The starting design, a 91-residue minibinder, lay with its third strand against a strand of its target, a TNase-like domain-containing protein from Aminivibrio sp.

Target sequence: MEEAARSGAGLWSRSENRIFNPSQVWSEATVLAGSFVTVRMTLERVEERGRRILLSQGRLTVTAYRNSRTEALLGLRKGDRVTVRGKLVLSPRGCEIPVASFLQVSRDSDG

Starting binder sequence: NISREKKLKYIRVLMNFFKKELFPEKSNKDILDLGFTVEYDSETETLTLIAKKKGMEMSVSEEDYEEYEEEYGEDEEELFSDEELEAILNQ

Here is the predicted structure of the unmutated complex.
């Protein structure tokens, strides 16, 4: 009981505060799709393809159309640990979180 | 700025994915009964299907579509009829 209180007891009542990893997102994809999620991931690829920035681990890809609000994402590198907030969307290749701003992606302090 | 024909091709890709990967045990009628909204973003060249009863979103970009068509273009089995796909688009 009190361990739950120290780990943020208010978060137990709100699904929006759960933090997922890419494997969990994929395993629950049909339930989570369409919902806003928070995902902690370690980047395996940071790419620019066409007008898009792609940050990926496993079957989860964070995508951004490149503009002044997202360009800072190109400063991220393979191996960086990040926390991402956004709406989960399914695609033929897996799960995607499109983001419109670098504010939706934060670098974890220990990476 | 996307043609109706191309929208239908994108919708086919997403509906095939939906049936094959997410709900292989559901009939076409049960899947279509979820109700779909079609949105297209010309800036990102991405079509999104929203399954209203589930709140689920699926999307495909032009780049993703080109890779999908290269992989499956010649022998892809038609899981949904043209009439079923047009019904989604005509809503």
């Amino acid at each position: 009981m009190e361990e739950a209180a120290r780990s943020g007891a208010g978060l137990w009542s709100r699904s929006e505060n759960r933090i997922f990893n890419p494997s969990q997102v994929w395993s629950e994809a049909t339930v989570l799709a369409g919902s806003f999620v928070t995902v902690r991931m370690t980047l395996e690829r940071v790419e620019e393809r066409g007008r898009r920035i792609l940050l990926s681990q496993g079957r989860l890809t964070v995508t951004a159309y490149r503009n002044s609000r997202t360009e800072a994402l190109l400063g991220l590198r393979k191996g960086d640990r990040v926390t991402v907030r956004g709406k989960l969307v399914l695609s033929p290749r897996g799960c995607e979180i499109p983001v419109a701003s670098f504010l939706q992606v934060s670098r974890d302090s220990d990476g | 700025n996307i043609s109706r024909e191309k929208k239908l091709k994108y919708i086919r890709v997403l509906m095939n994915f939906f049936k094959k990967e997410l709900f292989p045990e559901k009939s076409n009628k049960d899947i279509l009964d979820l109700g779909f909204t079609v949105e297209y973003d010309s800036e990102t060249e991405t079509l999104t299907l929203i399954a209203k009863k589930k709140g689920m979103e699926m999307s495909v970009s032009e780049e993703d579509y080109e890779e999908y068509e290269e992989e499956y273009g010649e022998d892809e089995e038609e899981l949904f009829s043209d009439e079923e796909l047009e019904a989604i688009l005509n809503q």

All structures and effects reported here come from an interface score on predicted structures, with nothing measured.

Binder E57 and S59 made backbone hydrogen bonds to target L90. The binder's first helix and V60 gathered around target P92, while its acidic third helix faced target R49 and R93.

## Variant 1: positions 17, 58 and 67

The swaps were F to D at position 17, M to W at position 58 and E to D at position 67. F17 had packed on target L90, S91 and P92, M58 had grazed V89 and L90, and E67 had formed salt bridges with R49 and R93. With these swaps, the target was predicted to find the binder a looser partner. No reliable pose emerged. Charge on a nonpolar patch may have hurt, but no swap was isolated.

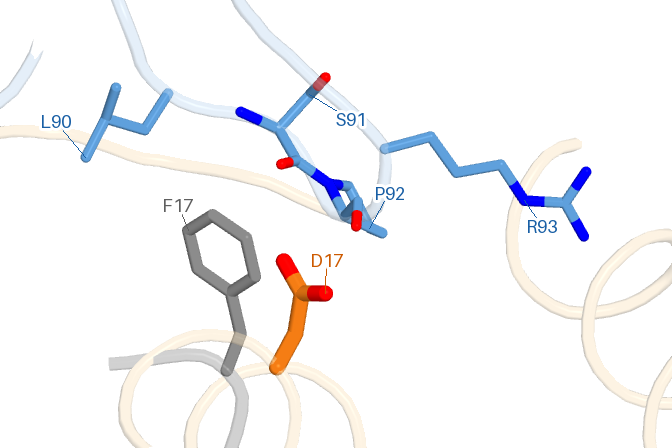
F to D at position 17 near target L90, S91, P92 and R93, with the old side chain gray, the new one orange and target residues blue. Dashes in these pictures mark polar contacts in a single prediction; the description keeps to bonds found in a majority of the models.

## Variant 2: positions 56 and 63

M to I at position 56 came with E to Q at position 63. M56 had rested on target T30, A33 and L90, and E63 on R49. Our model estimated that binding barely changed, and the starting design stayed. I56 reached only A33, while Q63 still touched R49, suggesting some tolerance at both positions.

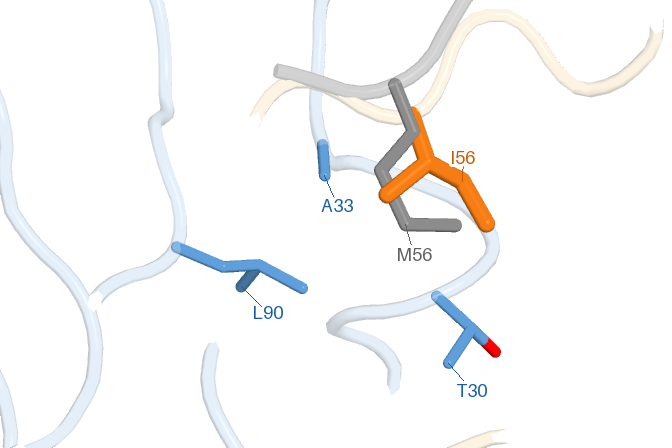
M to I at position 56, with target T30, A33 and L90.

## Variant 3: position 59

The swap was S to R at position 59, where serine had offered only its backbone bond to target L90. The bottom line was improved predicted binding, and this became the working design. Binder R59 kept the bond and packed on target V89 and P98, while binder F17 gained target W26 and F23 gained T30. The long arginine stem probably covered surface that serine could not reach.

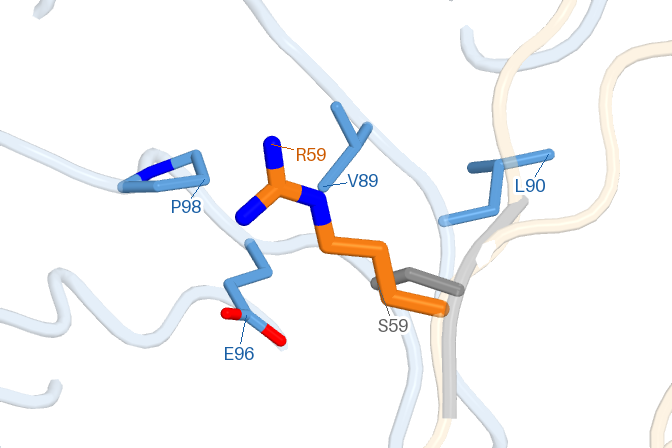
S to R at position 59, with target V89, L90, E96 and P98.

## Variant 4: positions 23 and 59

F to Y at position 23 accompanied R to Y at position 59. F23 had touched target T30, and binder R59 had lain across V89 and P98. The prediction was a looser partner for the target. Y23 kept T30, and Y59 kept V89 and the backbone bond but lost P98. A rigid, neutral ring may suit position 59 less than a flexible cation, though either swap could be responsible.

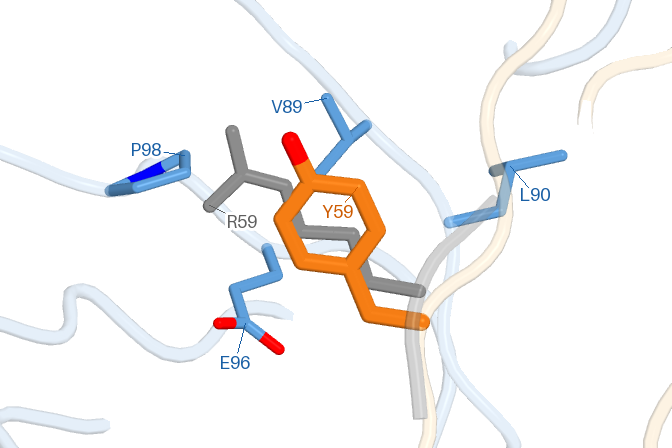
R to Y at position 59, with target V89, L90, E96 and P98.

## Variant 5: position 64

The swap was D to H at position 64. In the working design, D64 formed a salt bridge with target R52, despite lying near acidic E96. Our model estimated that binding fell sharply. It could not place the binder with confidence, perhaps because a bulkier ring without negative charge could not pair with R52.

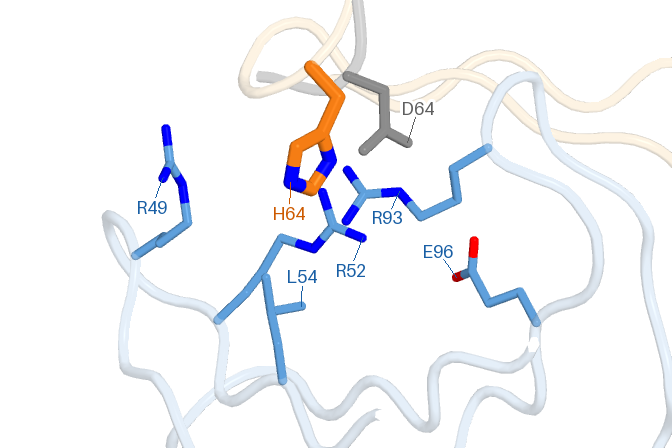
D to H at position 64, laid onto the earlier design's pose, with target R49, R52, R93 and E96.

## Variant 6: positions 14, 57 and 63

This variant combined L to Y at position 14, E to L at position 57 and E to A at position 63. L14 had packed on target P92, E57 had paired with K87 and touched V89, and E63 had skimmed R49, G50 and R52. The verdict was far poorer predicted binding. No dependable pose remained. Crowding at P92 and the loss of acids facing a basic surface were both plausible causes.

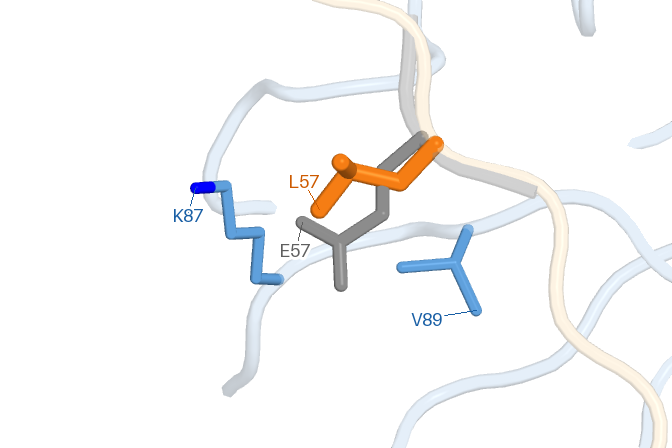
E to L at position 57, with target K87 and V89.

## Variant 7: position 43

The swap was E to S at position 43, a loop residue that had only brushed target R51 and Y65. The target was expected to find the binder an essentially unchanged partner, and the swap was not kept. S43 still brushed Y65, so this position probably contributed little.

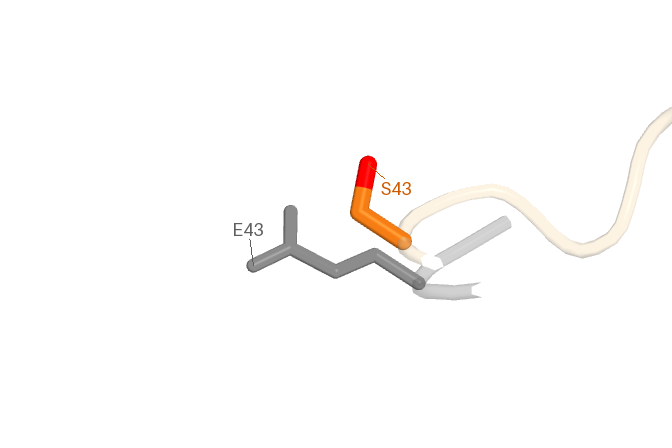
E to S at position 43, with no target residue close enough to draw.

## Variant 8: position 57

E to F at position 57 replaced the acid that had paired with target K87 and touched V89. Our model estimated that this diminished binding. F57 retained V89 and the backbone bond to L90, which pointed to the missing salt bridge as the likely cost.

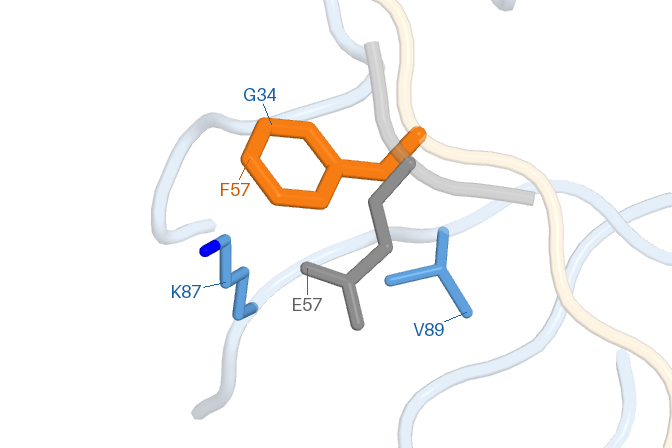
E to F at position 57, with target G34, K87 and V89.

## Variant 9: position 17

The swap was F to Q at position 17, whose ring had sat against target W26, S91 and P92. Predicted binding came out poorer. Q17 still touched P92 and hydrogen-bonded to the backbone of S91 and P92, but it lost W26, and binder F23 left target T30. The new polar bonds apparently did not repay the lost aromatic packing.

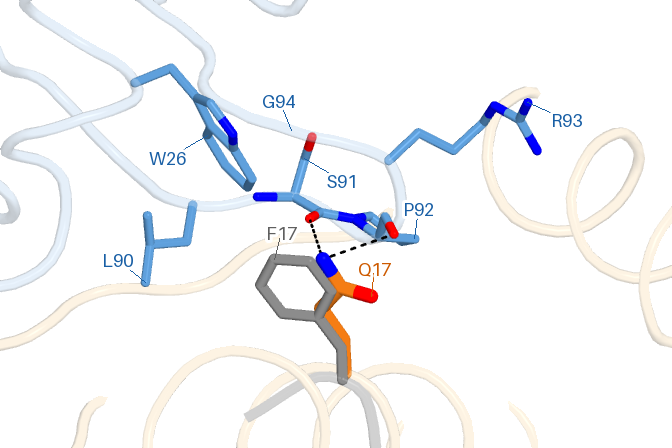
F to Q at position 17, with target W26, L90, S91 and P92.

## Variant 10: positions 23, 51 and 61

The swaps were F to L at position 23, A to S at position 51 and S to T at position 61. F23 had touched target T30, A51 had made no lasting contact, and S61 had hydrogen-bonded to target R52. The target was predicted to find this binder a tighter partner, and it became the working design. L23 and S51 held no steady contact and T61 only grazed R52, but binder F18 now packed on target L90. Any benefit was probably indirect.

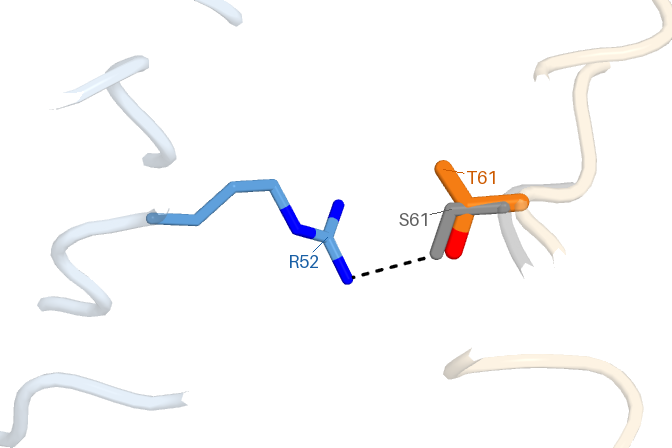
S to T at position 61, with target R52.

## Variant 11: positions 60 and 64

V to G at position 60 came with D to S at position 64. V60 had packed on target P92, and D64 had bridged to R52 and R93. Our model estimated that binding diminished greatly. Both new residues merely skimmed P92, and binder V13 lost hold of it. Thinner cover over the proline and the missing charge could each have contributed.

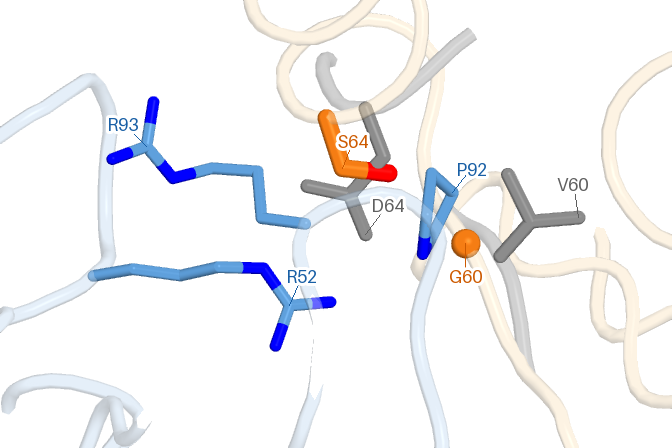
D to S at position 64 and V to G at position 60, with target R52, P92 and R93.

## Variant 12: positions 22, 42, 54 and 60

This variant made L to M at position 22, S to E at position 42, K to T at position 54 and V to I at position 60. L22 had touched target W26, T30 and L90, and V60 had touched P92; the other two had no stable contact. The net result was improved predicted binding, and all four swaps were carried forward. M22 added target A29, I60 stayed on P92, and E42 and T54 remained off the interface. Binder E63 gained a salt bridge to target R51, while D64 lost the one to R93. Fuller nonpolar packing may have helped, though no swap was tested alone.

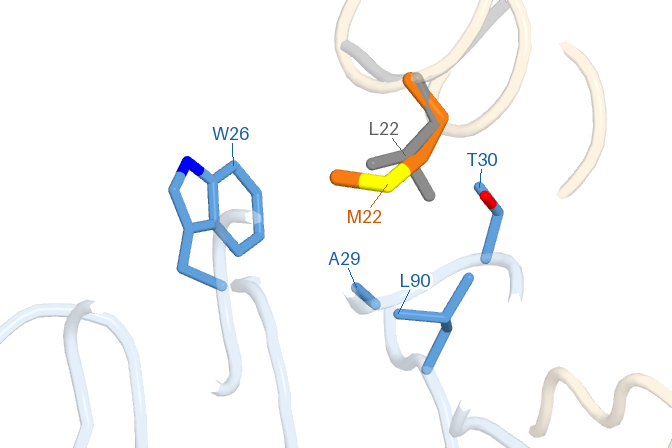
L to M at position 22, with target W26, A29, T30 and L90.

## Variant 13: position 69

The swap was E to M at position 69, a third-helix residue with no persistent target contact. The prediction left the binder much the same partner, so the working design stood. M69 made no steady contact either, which probably explained the indifference.

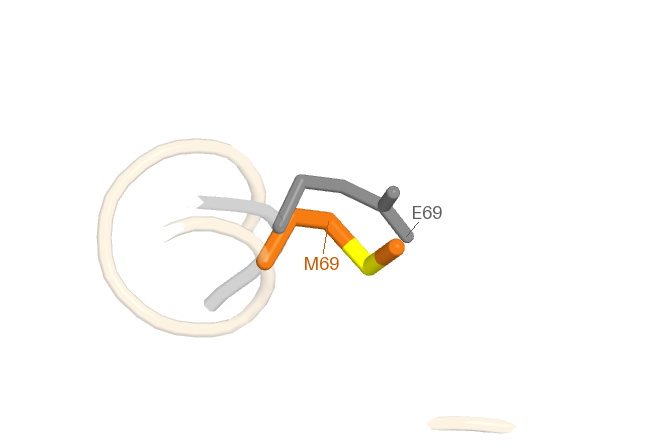
E to M at position 69, with no target residue near enough to draw.

## Variant 14: positions 21, 57 and 61

The swaps were E to D at position 21, E to D at position 57 and T to V at position 61. E21 had paired with target R59 and E57 with K87, while T61 had grazed R52 and Y65. Our model estimated little change in binding, and none was kept. D21 lost its salt bridge, D57 preserved the one to K87, and V61 packed on R52. The shorter acid seemed adequate at position 57, though gains and losses may have cancelled.

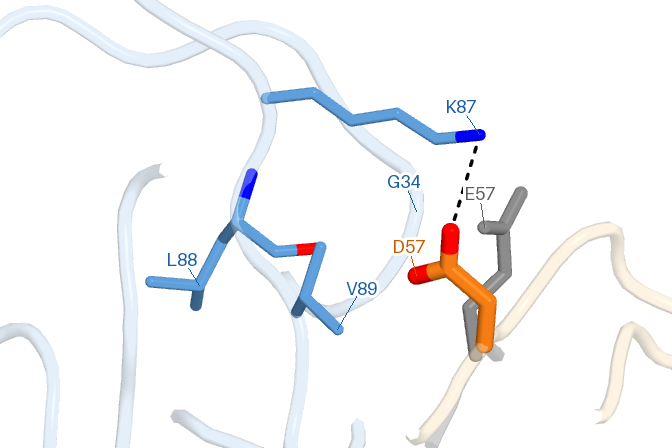
E to D at position 57, with target G34, K87, L88 and V89.

## Variant 15: positions 21, 57 and 64

E to M at position 21 joined E to I at position 57 and D to E at position 64. The old acids had paired with target R59, K87 and R52, respectively. The bottom line was much poorer predicted binding. M21 touched target W26 and I57 touched G34 and V89, but both salt bridges vanished, and binder M22 left target L90. E64 still paired with R52, making the lost charges the likelier cause, although its extra length could also have mattered.

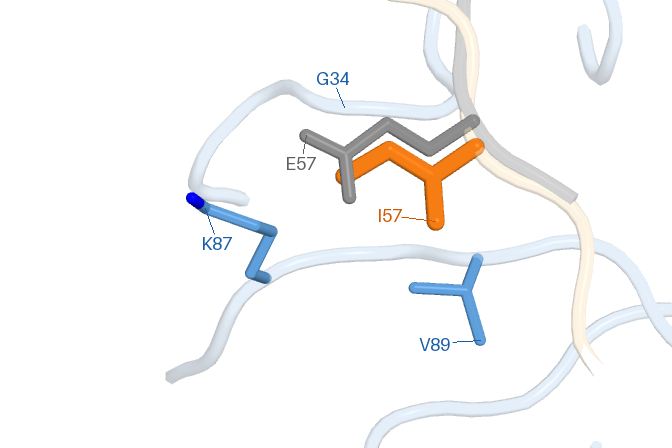
E to I at position 57, with target G34, K87 and V89.

## Variant 16: positions 57 and 61

The swaps were E to R at position 57 and T to D at position 61. E57 had paired with target K87, and T61 had lightly touched R52 and Y65. So engineered, the binder was predicted to be a looser partner. D61 gained a salt bridge to R52, but R57 put positive charge beside K87, and that repulsion may have outweighed the gain.

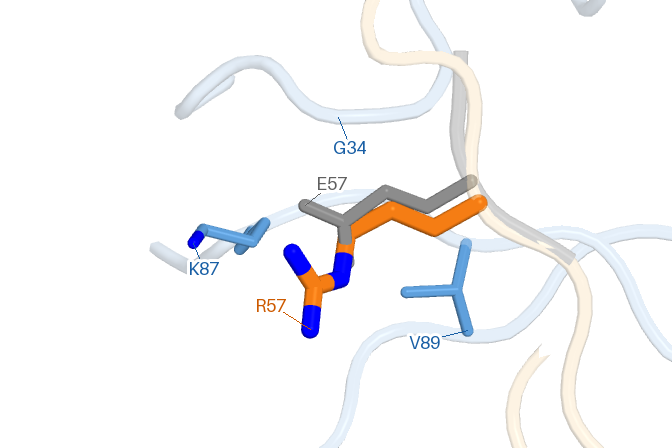
E to R at position 57, with target G34, K87 and V89.

## Variant 17: positions 57 and 67

E to K at position 57 came with E to Y at position 67. E57 had bridged to target K87, and E67 to R49 and R93. Our model estimated a steep drop in binding. K57 faced the like charge of K87, and Y67 only packed on R93. Losing attraction at both sites probably compounded the damage.

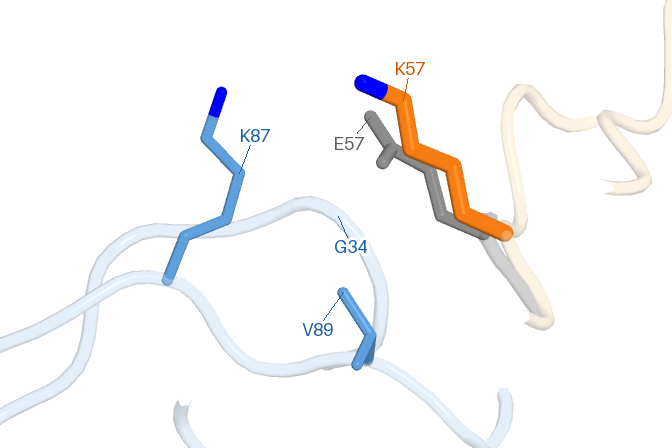
E to K at position 57, with target G34, K87 and V89.

## Variant 18: positions 18 and 59

The swaps were F to L at position 18 and R to K at position 59. F18 had packed on target T30 and L90. Binder R59 had covered target V89 and P98 and by now paired with E96. On balance, predicted binding improved, and both swaps were kept. L18 made no steady contact. K59 retained V89, E96 and the backbone bond, but lost P98 and lay near positive target R52. These contacts did not explain the gain.

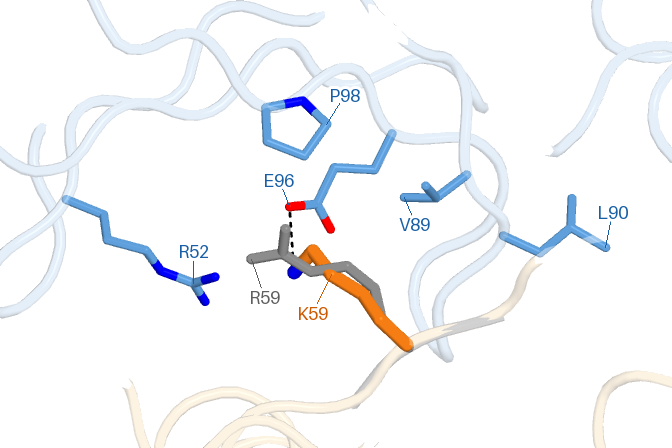
R to K at position 59, with target R52, V89, L90, E96 and P98.

## The final design

Variant 18 was the best overall, with a confidently modelled interface and far better predicted binding than the start. It carried L18, M22, L23, E42, S51, T54, K59, I60 and T61.

Final binder sequence: NISREKKLKYIRVLMNFLKKEMLPEKSNKDILDLGFTVEYDEETETLTLISKKTGMEMKITEEDYEEYEEEYGEDEEELFSDEELEAILNQ

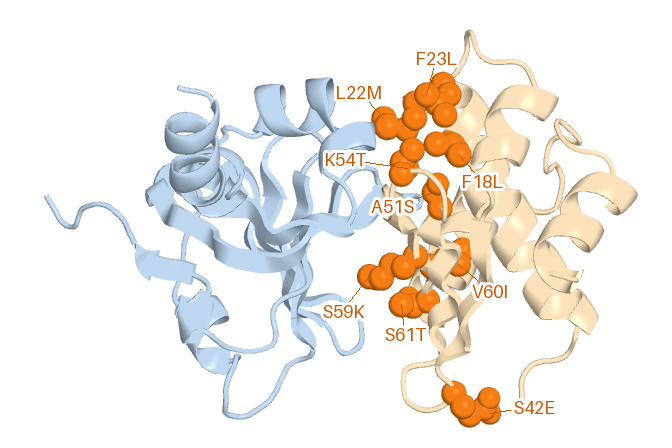
The final complex, with the target pale blue, the binder pale orange and side chains that differ from the start as orange spheres.

## What the target wants

The predictions favored a strand bonded to target L90 through the backbone of binder positions 57 and 59, flanked by nonpolar packing. Binder V13, L14, F17 and I60 covered target P92, while M22 and M56 covered T30 and L90. Position 17 did best with its aromatic ring, and position 59 with a long, positive side chain able to reach target V89 and E96.

Around this core, the predictions favored acids: glutamate or aspartate at position 57 for target K87, aspartate at 64 for R52 and, on evidence from combined swaps only, glutamate at 67 for R49 and R93. Binder positions 43 and 69 tolerated the swaps tried. The changes to avoid were nonpolar or positive residues at 57, polar residues at 17, loss of the acid at 64 and, less certainly, glycine at 60.